Our target is a DUF1795 domain-containing protein from a candidate division Zixibacteria bacterium.

The target sequence: MVETNNQFVLRLPEGWEDQTAYTFMGPEVNGQRHMLNLVIDRNLSDTDLREFALDRIQPLQDALAGIETLKEEERSLPSGVAAYEWVYKWVPAPGQVIFKKNLYLIIGKQGYTFAATFTKQTFKTIGVEVDRMIESFVPGE

The starting nanobody, numbered sequentially along its chain: EVQLVESGGGLVQTGDSLRLSCAASGSMSFIEAEAWFRQAPGKQRELVARVFSSGITGYADFAKVRFTISRDTAKQTVYLQMSSLRPEDTAVYYCAVIGAVGAYWGQGTQVTVSS

The predicted pose of the binder on its target:
């Protein structure tokens, strides 16, 4: 594994918000490029992990209609950080099965949402790599 | 943040056509699908149609013949063309955008079909 290095500063005028999102590109398998996406919600007013996760899960469940939750639970990462994990299967079209891993965590007043998409073939292979990537997470400063 | 604004709803008569629009503003990175849903009074919200980033479309059974979803990528707008409207199509119509990490919903536009 190699470490990411995202050290920079931009100054934002009043009324501009930092909505930086990260995409980490992985291998292509059978025409499917794999990615891990990370979104950061800054300056949370409420740091309840379960509420943070459910507020983000519910709109997806409403939009995806007919998904199958495979796992939904709180757990501790190896670092000791509490996380909320949601793993689900989605069939957007006949013969197209998509597996998703979402993980939510809060450090201080910052909320982190990790999301990755897999095929049936890659869920147990690239999915394990993504688990280890997320488990290696250490927030900057 | 993505904001979705639906328009084109209104009161029409049985047999009329309407075209609903969903205009998106803000960052639209990593869109997987866009969809229209509807919710009639006292009923659960139901999928009407969706279009995937690939261009593949899907429709609920009631919509397959009478409704068409389309996308104008340059305008960041998704349309629902509804024809041969019936009183049972009366509902609030919602647009949704499904991204890699979450989903965004519009506030809805009312469609009322009188007999």
């Amino acid at each position: 594994m190699v470490e990411t290095n995202n050290q920079f500063v931009l100054r934002l005028p009043e009324g501009w918000e930092d909505q930086t999102a990260y995409t980490f590109m992985g291998p292509e398998v059978n025409g499917q490029r794999h990615m891990l996406n990370l979104v950061i919600d800054r300056n949370l007013s409420d740091t309840d992990l379960r509420e943070f996760a459910l507020d983000r899960i519910q709109p997806l469940q409403d939009a995806l209609a007919g998904i199958e939750t495979l796992k939904e639970e709180e757990r501790s990462l190896p670092s000791g950080v509490a996380a909320y994990e949601w793993v689900y299967k989605w069939v957007p079209a006949p013969g197209q099965v998509i597996f998703k891993k979402n993980l939510y965590l809060i450090i201080g007043k910052q909320g982190y949402t990790f999301a990755a998409t897999f095929t049936k073939q890659t869920f147990k292979t690239i999915g394990v790599e993504v688990d280890r990537m997320i488990e290696s997470f250490v927030p900057g400063e | 943040e993505v904001q979705l604004v639906e328009s084109g709803g209104g009161l029409v008569q049985t047999g009329d056509s309407l075209r609903l629009s969903c205009a998106a503003s803000g960052s639209m990175s990593f869109i997987e699908a866009e969809a229209w849903f509807r919710q009639a009074p006292g009923k659960q919200r139901e999928l009407v149609a969706r279009v995937f980033s690939s261009g593949i479309t899907g429709y609920a059974d009631f919509a397959k013949v009478r409704f068409t979803i389309s996308r104008d990528t340059a305008k960041q707008t998704v349309y629902l063309q509804m024809s041969s409207l019936r009183p049972e199509d009366t509902a609030v119509y919602y647009c949704a955008v499904i991204g890699a990490v979450g989903a965004y919903w519009g506030q809805g536009t009312q469609v009322t079909v009188s007999s």

Every structure and binding outcome we will see is a computed prediction, and none is a measurement.

## Trial 1: V101T

We begin with V101T in the binder's CDR3, where Val101 packs against the target's strand residues Asn37, Val39 and Ala115. Carrying this edit, the binder is predicted to bind less well than the starting design. No reliable pose emerges. Threonine trades a methyl for a hydroxyl, which may be costly in these surroundings. The starting sequence remains our working design.

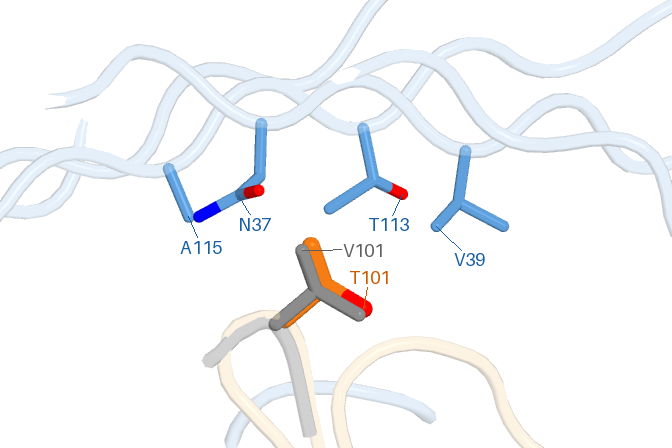
V101T near target Asn37, Val39, Thr113 and Ala115, with the old side chain gray, the new one orange and target residues blue. Here and below, any dashes link polar atoms that lie close in one sampled model; only those that persist from model to model count as bonds in the text.

## Trial 2: V101E

V101E replaces the same valine on the same patch. The binder now forms a predicted interaction far weaker than the working design's. Its placement is uncertain, but burying a charge beside the target's Val39 and Ala115 would plausibly be expensive. We keep valine.

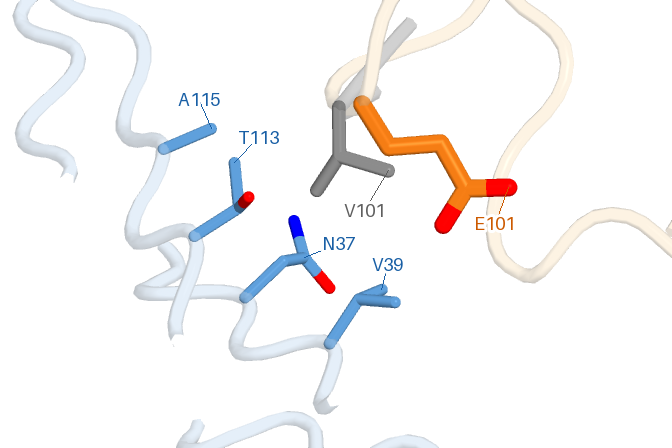
V101E, laid onto the earlier pose, near target Asn37, Val39, Thr113 and Ala115.

## Trial 3: F52K/A100G

Take F52K/A100G. In CDR2, Phe52 rests on the target's Trp90 and Pro92; in CDR3, Ala100 meets target Asn37. Once these edits are made, the modelled interaction is severely undermined, with no dependable pose. Lysine brings charge to a nonpolar contact and glycine may loosen the loop, but we cannot separate their effects. Neither stays.

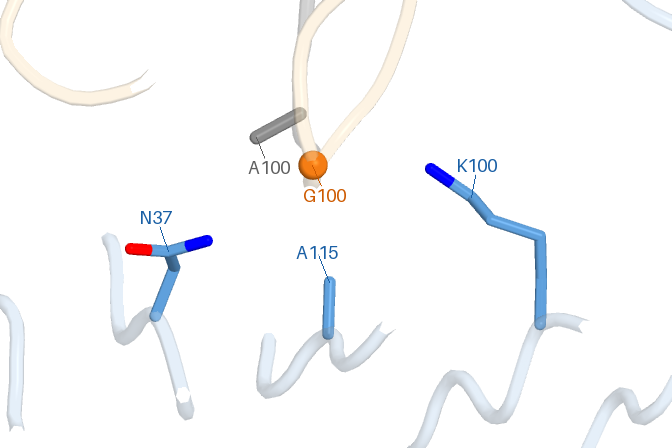
A100G near target Asn37, Lys100 and Ala115.

## Trial 4: F30L

F30L takes us to CDR1, where Phe30 lies against the target's Thr23. Predicted binding after this edit is worse than the working design's. The pose is unresolved, so we can only suspect that leucine covers less of this surface than the ring does. We keep phenylalanine.

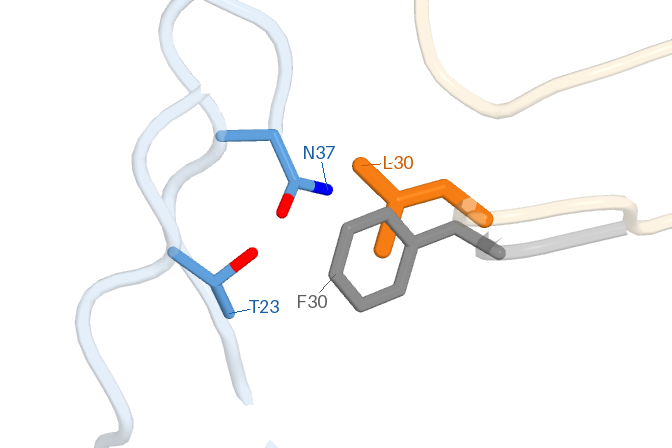
F30L near target Thr23 and Asn37.

## Trial 5: F30W/I56Y

F30W/I56Y changes that ring on target Thr23 along with CDR2's Ile56, which grazes target Gln96. If we introduce the pair, we see looser predicted binding. Both side chains grow, so crowding is possible, but without a trustworthy pose we cannot locate it. Both edits are dropped.

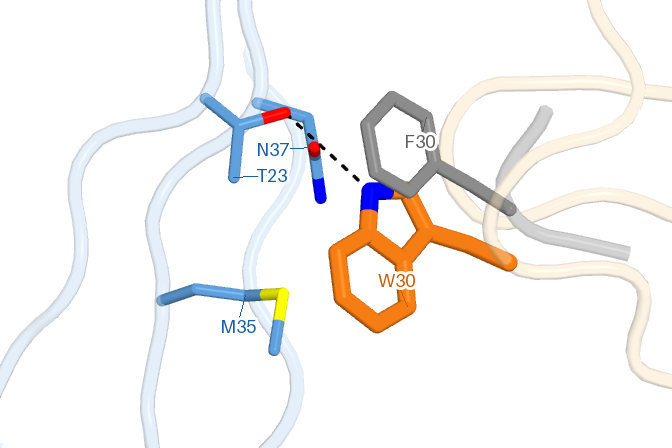
F30W near target Thr23, Met35 and Asn37.

## Trial 6: F52L

Now consider F52L, at the phenylalanine contacting the target's Trp90 and Pro92. Carrying it, the binder shows improved predicted binding. Leu52 keeps only Pro92, but binder Glu32 gains a hydrogen bond to target Thr117, Arg50 gains one to the backbone of target Ala65, and Ile56 settles on target Gln96. Binder Ala103 leaves target Pro59. A smaller, still nonpolar side chain may let its neighbors seat better. This becomes the working design.

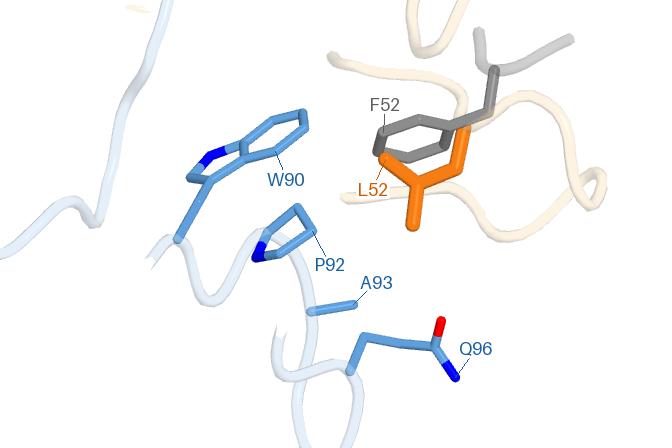
F52L near target Trp90, Pro92, Ala93 and Gln96.

## Trial 7: A33F

A33F enlarges a CDR1 alanine that only brushes the target's Trp90. With it, the binder forms a much weaker predicted interaction than the working design does. No convincing pose is found; perhaps the ring cannot be accommodated among its present neighbors. We keep alanine.

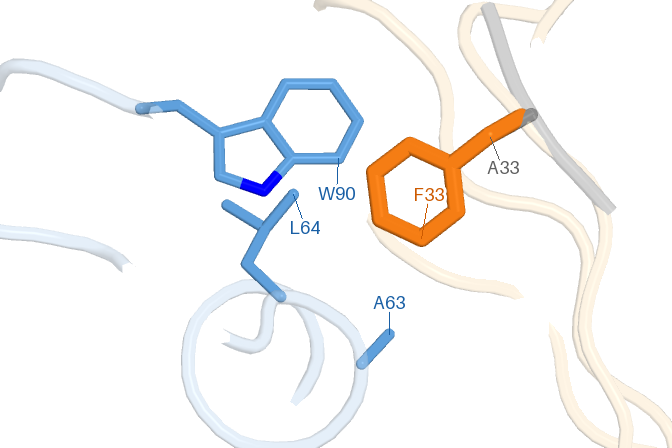
A33F, laid onto the earlier pose, near target Ala63, Leu64 and Trp90.

## Trial 8: G102Y

G102Y puts a side chain on CDR3's Gly102, which hardly reaches the target's Leu60. Once it is made, the predicted interaction is strengthened. The tyrosine packs on target Val39 and Arg56 and hydrogen-bonds to Asp41, so it seems to fill unused space. Binder Phe30 shifts from target Met35 toward Ala21 and Asn37, and binder Ala103 regains target Pro59, though Glu32 loses its bond to target Thr117. We carry the tyrosine forward.

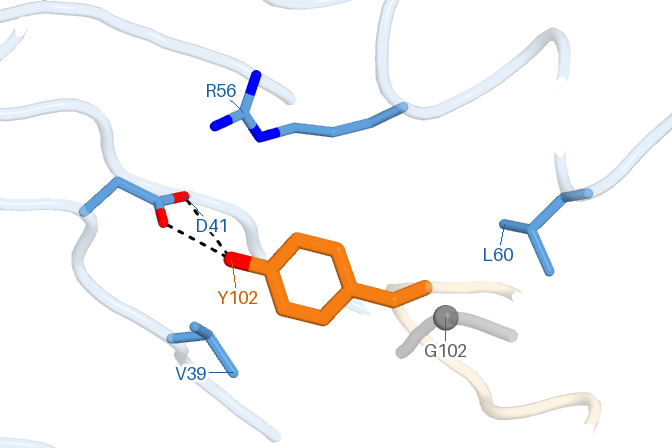
G102Y near target Val39, Asp41, Arg56 and Leu60.

## Trial 9: Y102R

Y102R replaces that tyrosine, with its contacts to the target's Val39, Asp41 and Arg56. Predicted binding afterward is about on par with the working design's. Yet the arginine merely skims target Leu60. The contacts don't explain the tie, and it warns us against treating tyrosine's particular interactions as essential. The working design keeps Tyr102.

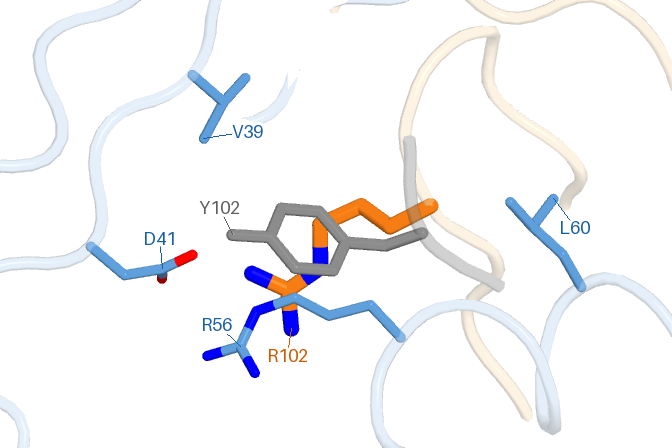
Y102R near target Val39, Asp41, Arg56 and Leu60.

## Trial 10: A100L/V101H

Next comes A100L/V101H. The binder's Ala100 lightly touches the target's Leu60, Lys100, Asn102 and Ala115, while Val101 now sits on target Val39 and Thr113. If we introduce both edits, we see far looser predicted binding and no settled pose. Two larger side chains may overfill the space against the target's strands, though either could be responsible. Neither is kept.

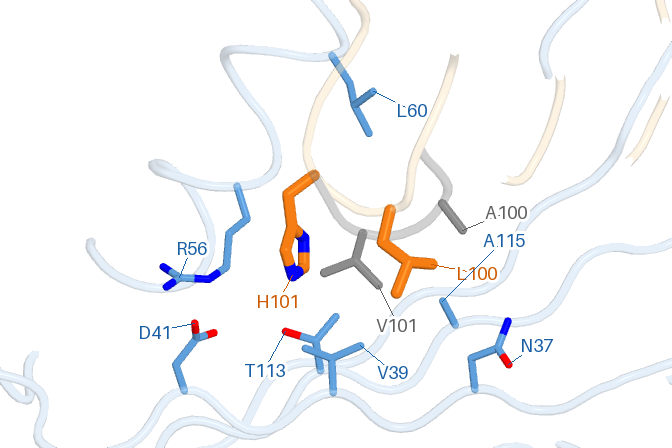
A100L/V101H near target Asn37, Val39, Asp41, Arg56, Leu60, Thr113 and Ala115.

## Trial 11: F30N/R50L

In F30N/R50L, Phe30 starts out on the target's Ala21, Asn37 and Val39, while CDR2's Arg50 packs on target Pro92 and hydrogen-bonds to its backbone. Carrying the pair, the binder is impaired in predicted binding. Asn30 scarcely meets target Asn37. Leu50 still contacts Pro92, but its side chain cannot hydrogen-bond, and framework Trp105 loses its bond to the backbone of target Pro59. Any of these losses could contribute. We discard both edits.

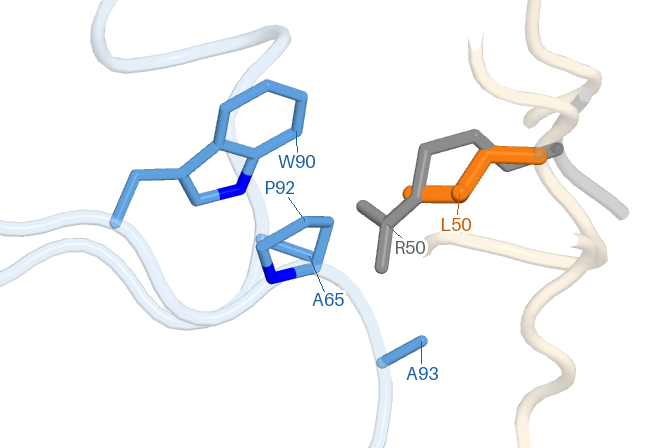
R50L near target Ala65, Trp90, Pro92 and Ala93.

## Trial 12: F30Y/L52R/G99V/A100L

F30Y/L52R/G99V/A100L spans all three binding loops. Phe30 contacts the target's Ala21, Asn37 and Val39, Leu52 contacts target Pro92, and Gly99 and Ala100 both graze target Leu60. The resulting predicted interaction is far weaker than the working design's, with no reliable placement. A positive charge at 52 and leucine at 100 each echo an earlier setback, but neither has been tested alone. Nothing carries forward.

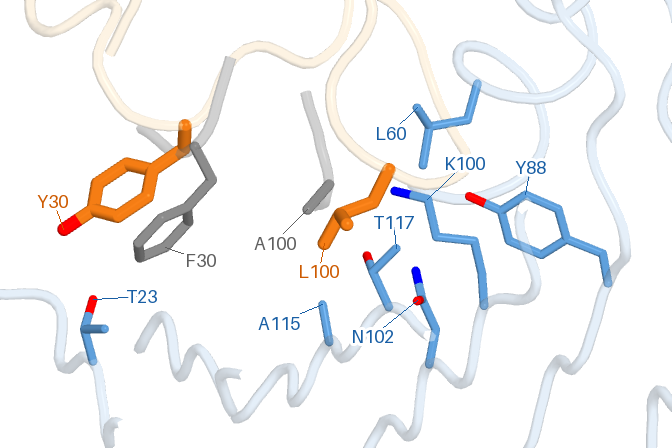
F30Y/A100L, laid onto the earlier pose, near target Thr23, Leu60, Tyr88, Lys100, Asn102, Ala115 and Thr117.

## Trial 13: F30V/Y102W

F30V/Y102W alters two binder rings: Phe30, on target Ala21, Asn37 and Val39, and Tyr102, on target Val39, Asp41 and Arg56. Once both edits are made, the predicted interaction is undermined. Val30 only brushes Asn37, and Trp102 retains just Arg56. Binder Glu32 recovers its bond to target Thr117, but Trp105 loses its bond to target Pro59. Thinner packing may account for the decline. We keep neither edit.

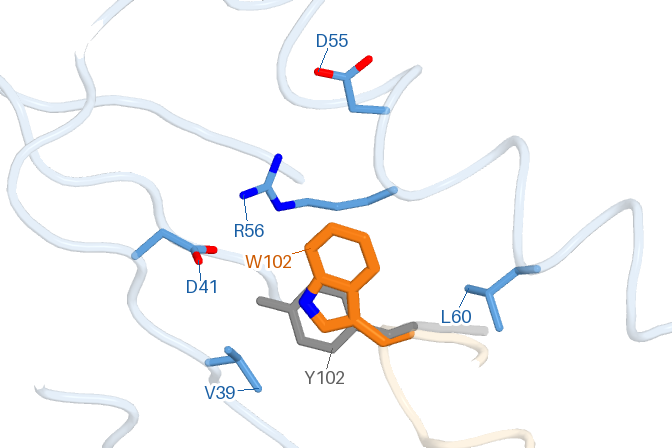
Y102W near target Val39, Asp41, Asp55, Arg56 and Leu60.

## Trial 14: G58V/V101T

With G58V/V101T, we change CDR2's Gly58, which has no lasting target contact, and Val101, on the target's Val39 and Thr113. Predicted binding after these edits is better than the working design's. Val58 reaches target Ala93, Thr101 keeps both of valine's contacts, and binder Arg50 gains a bond to the backbone of target Leu64.

Recall that V101T alone hurt in the starting design. The added nonpolar contact may compensate, or the edits adopted since may make threonine a better fit. Both edits join the working design.

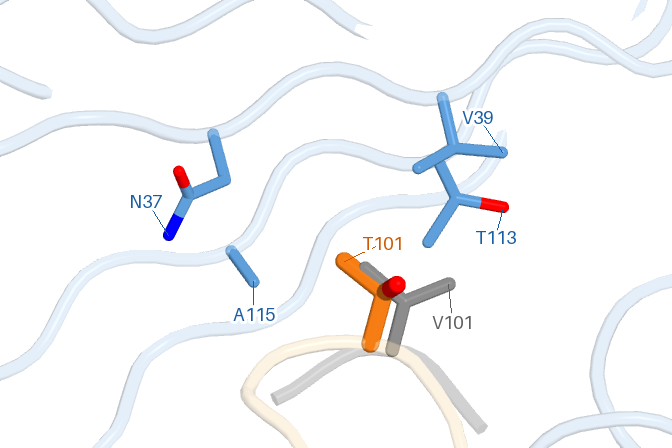
V101T near target Asn37, Val39, Thr113 and Ala115.

## Trial 15: I98V/A100D

I98V/A100D stays within CDR3. Ile98 rests on the target's helical Ala63, and Ala100 lightly touches target Asn37, Leu60, Lys100, Asn102 and Ala115. If we introduce the pair, we see tighter predicted binding. Val98 contacts both Ala63 and Leu64. Asp100 hydrogen-bonds to Asn37, packs on it and Ala115, and makes a backbone hydrogen bond with target Asn102. A short polar side chain seems suited to these asparagines, although the two edits share the credit. We keep both.

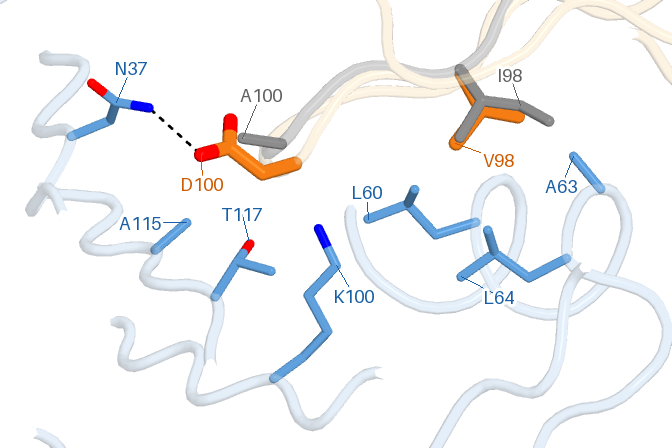
I98V/A100D near target Asn37, Leu60, Ala63, Leu64, Lys100, Ala115 and Thr117.

## Trial 16: S29R/F30N/A33F/T57K

Consider S29R/F30N/A33F/T57K. Ser29 in CDR1 and Thr57 in CDR2 make no persistent target contact. Phe30 lies on target Thr23, Met35 and Asn37, and Ala33 brushes target Trp90. Carrying all four edits, the binder is improved in predicted binding.

Arg29 hydrogen-bonds to the backbone of target Gln19 and packs on Ala21, while Phe33 nestles against target Ala63, Leu64 and Trp90. Asn30 makes little contact and Lys57 nothing steady. Binder Arg50 trades a backbone bond to target Ala65 for one to Val91.

So A33F, very damaging alone earlier, now fits. Perhaps shrinking binder residue 98 made room, or the changed CDR1 sits differently; no variant isolates the cause. All four carry forward.

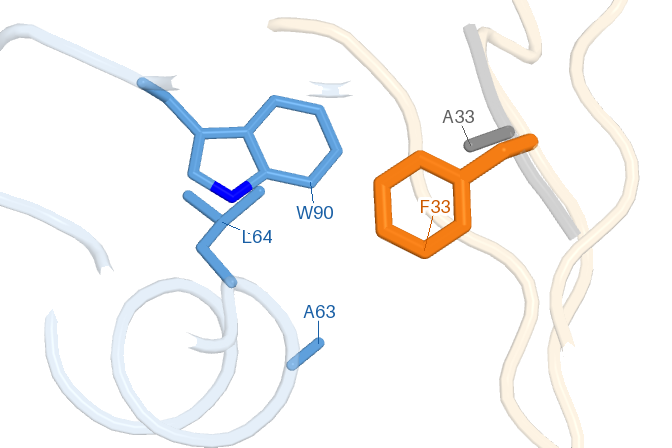
A33F near target Ala63, Leu64 and Trp90.

## Trial 17: T101G

T101G removes the side chain lying on the target's Val39 and Thr113. The binder then forms a weaker predicted interaction than the working design does. Glycine makes only glancing contacts, binder Asp100 leaves target Ala115, and Arg50 loses its Val91 bond and Pro92 packing. CDR1 gains hydrogen bonds to target Thr23 and Asn37, apparently too little to repay the lost packing. We keep threonine.

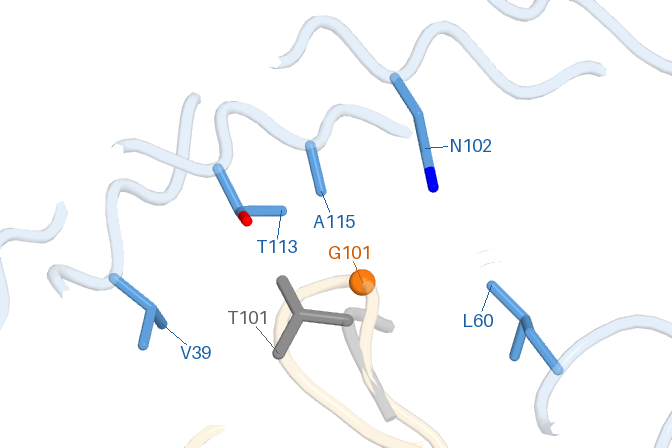
T101G near target Val39, Leu60, Asn102, Thr113 and Ala115.

## Trial 18: R29K/A103Y

In R29K/A103Y, Arg29 starts out engaging the target's Gln19 backbone and Ala21, while CDR3's Ala103 sits against target Pro59 and Leu60. Once these edits are made, the predicted interaction is badly undermined, and no credible pose remains. Tyrosine may collide with the helix, or lysine may fail to reproduce arginine's contacts. Both are dropped.

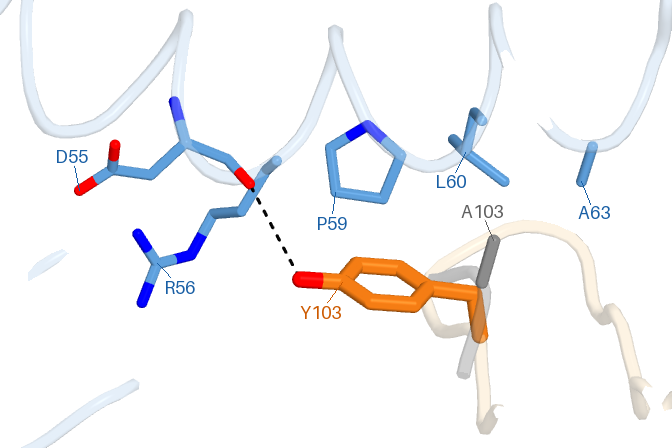
A103Y near target Asp55, Arg56, Pro59, Leu60 and Ala63.

## What this target wants

The best design overall comes from trial 16 and carries S29R/F30N/A33F/F52L/T57K/G58V/I98V/A100D/V101T/G102Y. It has a confidently modelled interface and is predicted to bind far better than the start.

Its sequence: EVQLVESGGGLVQTGDSLRLSCAASGSMRNIEFEAWFRQAPGKQRELVARVLSSGIKVYADFAKVRFTISRDTAKQTVYLQMSSLRPEDTAVYYCAVVGDTYAYWGQGTQVTVSS

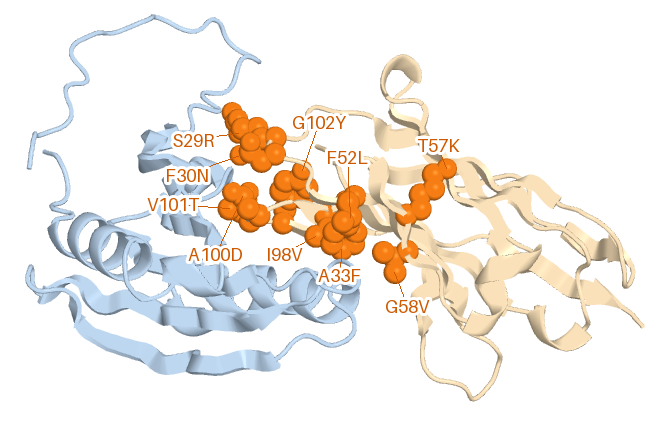
The final complex, with the target pale blue, the binder pale orange and side chains that differ from the start as orange spheres.

Against the target's strands, the predictions favor compact CDR3 side chains: Asp100 bonding to target Asn37, and a small branched residue at 101 covering target Val39 and Thr113. Binder Glu32 keeps its salt bridge to target Lys100, and Arg29 reaches the Gln19 backbone. At binder position 102, tyrosine beats glycine, but arginine does about as well, and tyrosine is not among the final model's main contacts.

Along the target's helix, they favor nonpolar packing from binder Phe33, Phe37, Ala103 and Trp105, the last also bonding to the Pro59 backbone. Around target Trp90 to Ala93, they favor aliphatic Leu52 and Val58, with Arg50 supplying hydrogen bonds to the target's backbone.

They disfavor glutamate or glycine at binder position 101. Bulk at 100, 101 or 103, positive charge at 52 and leucine at 50 also look risky, though those were tried only in combinations. And the predictions favor judging each edit in context: Thr101, Asn30 and Phe33 all appear in weaker variants before turning up in the best one.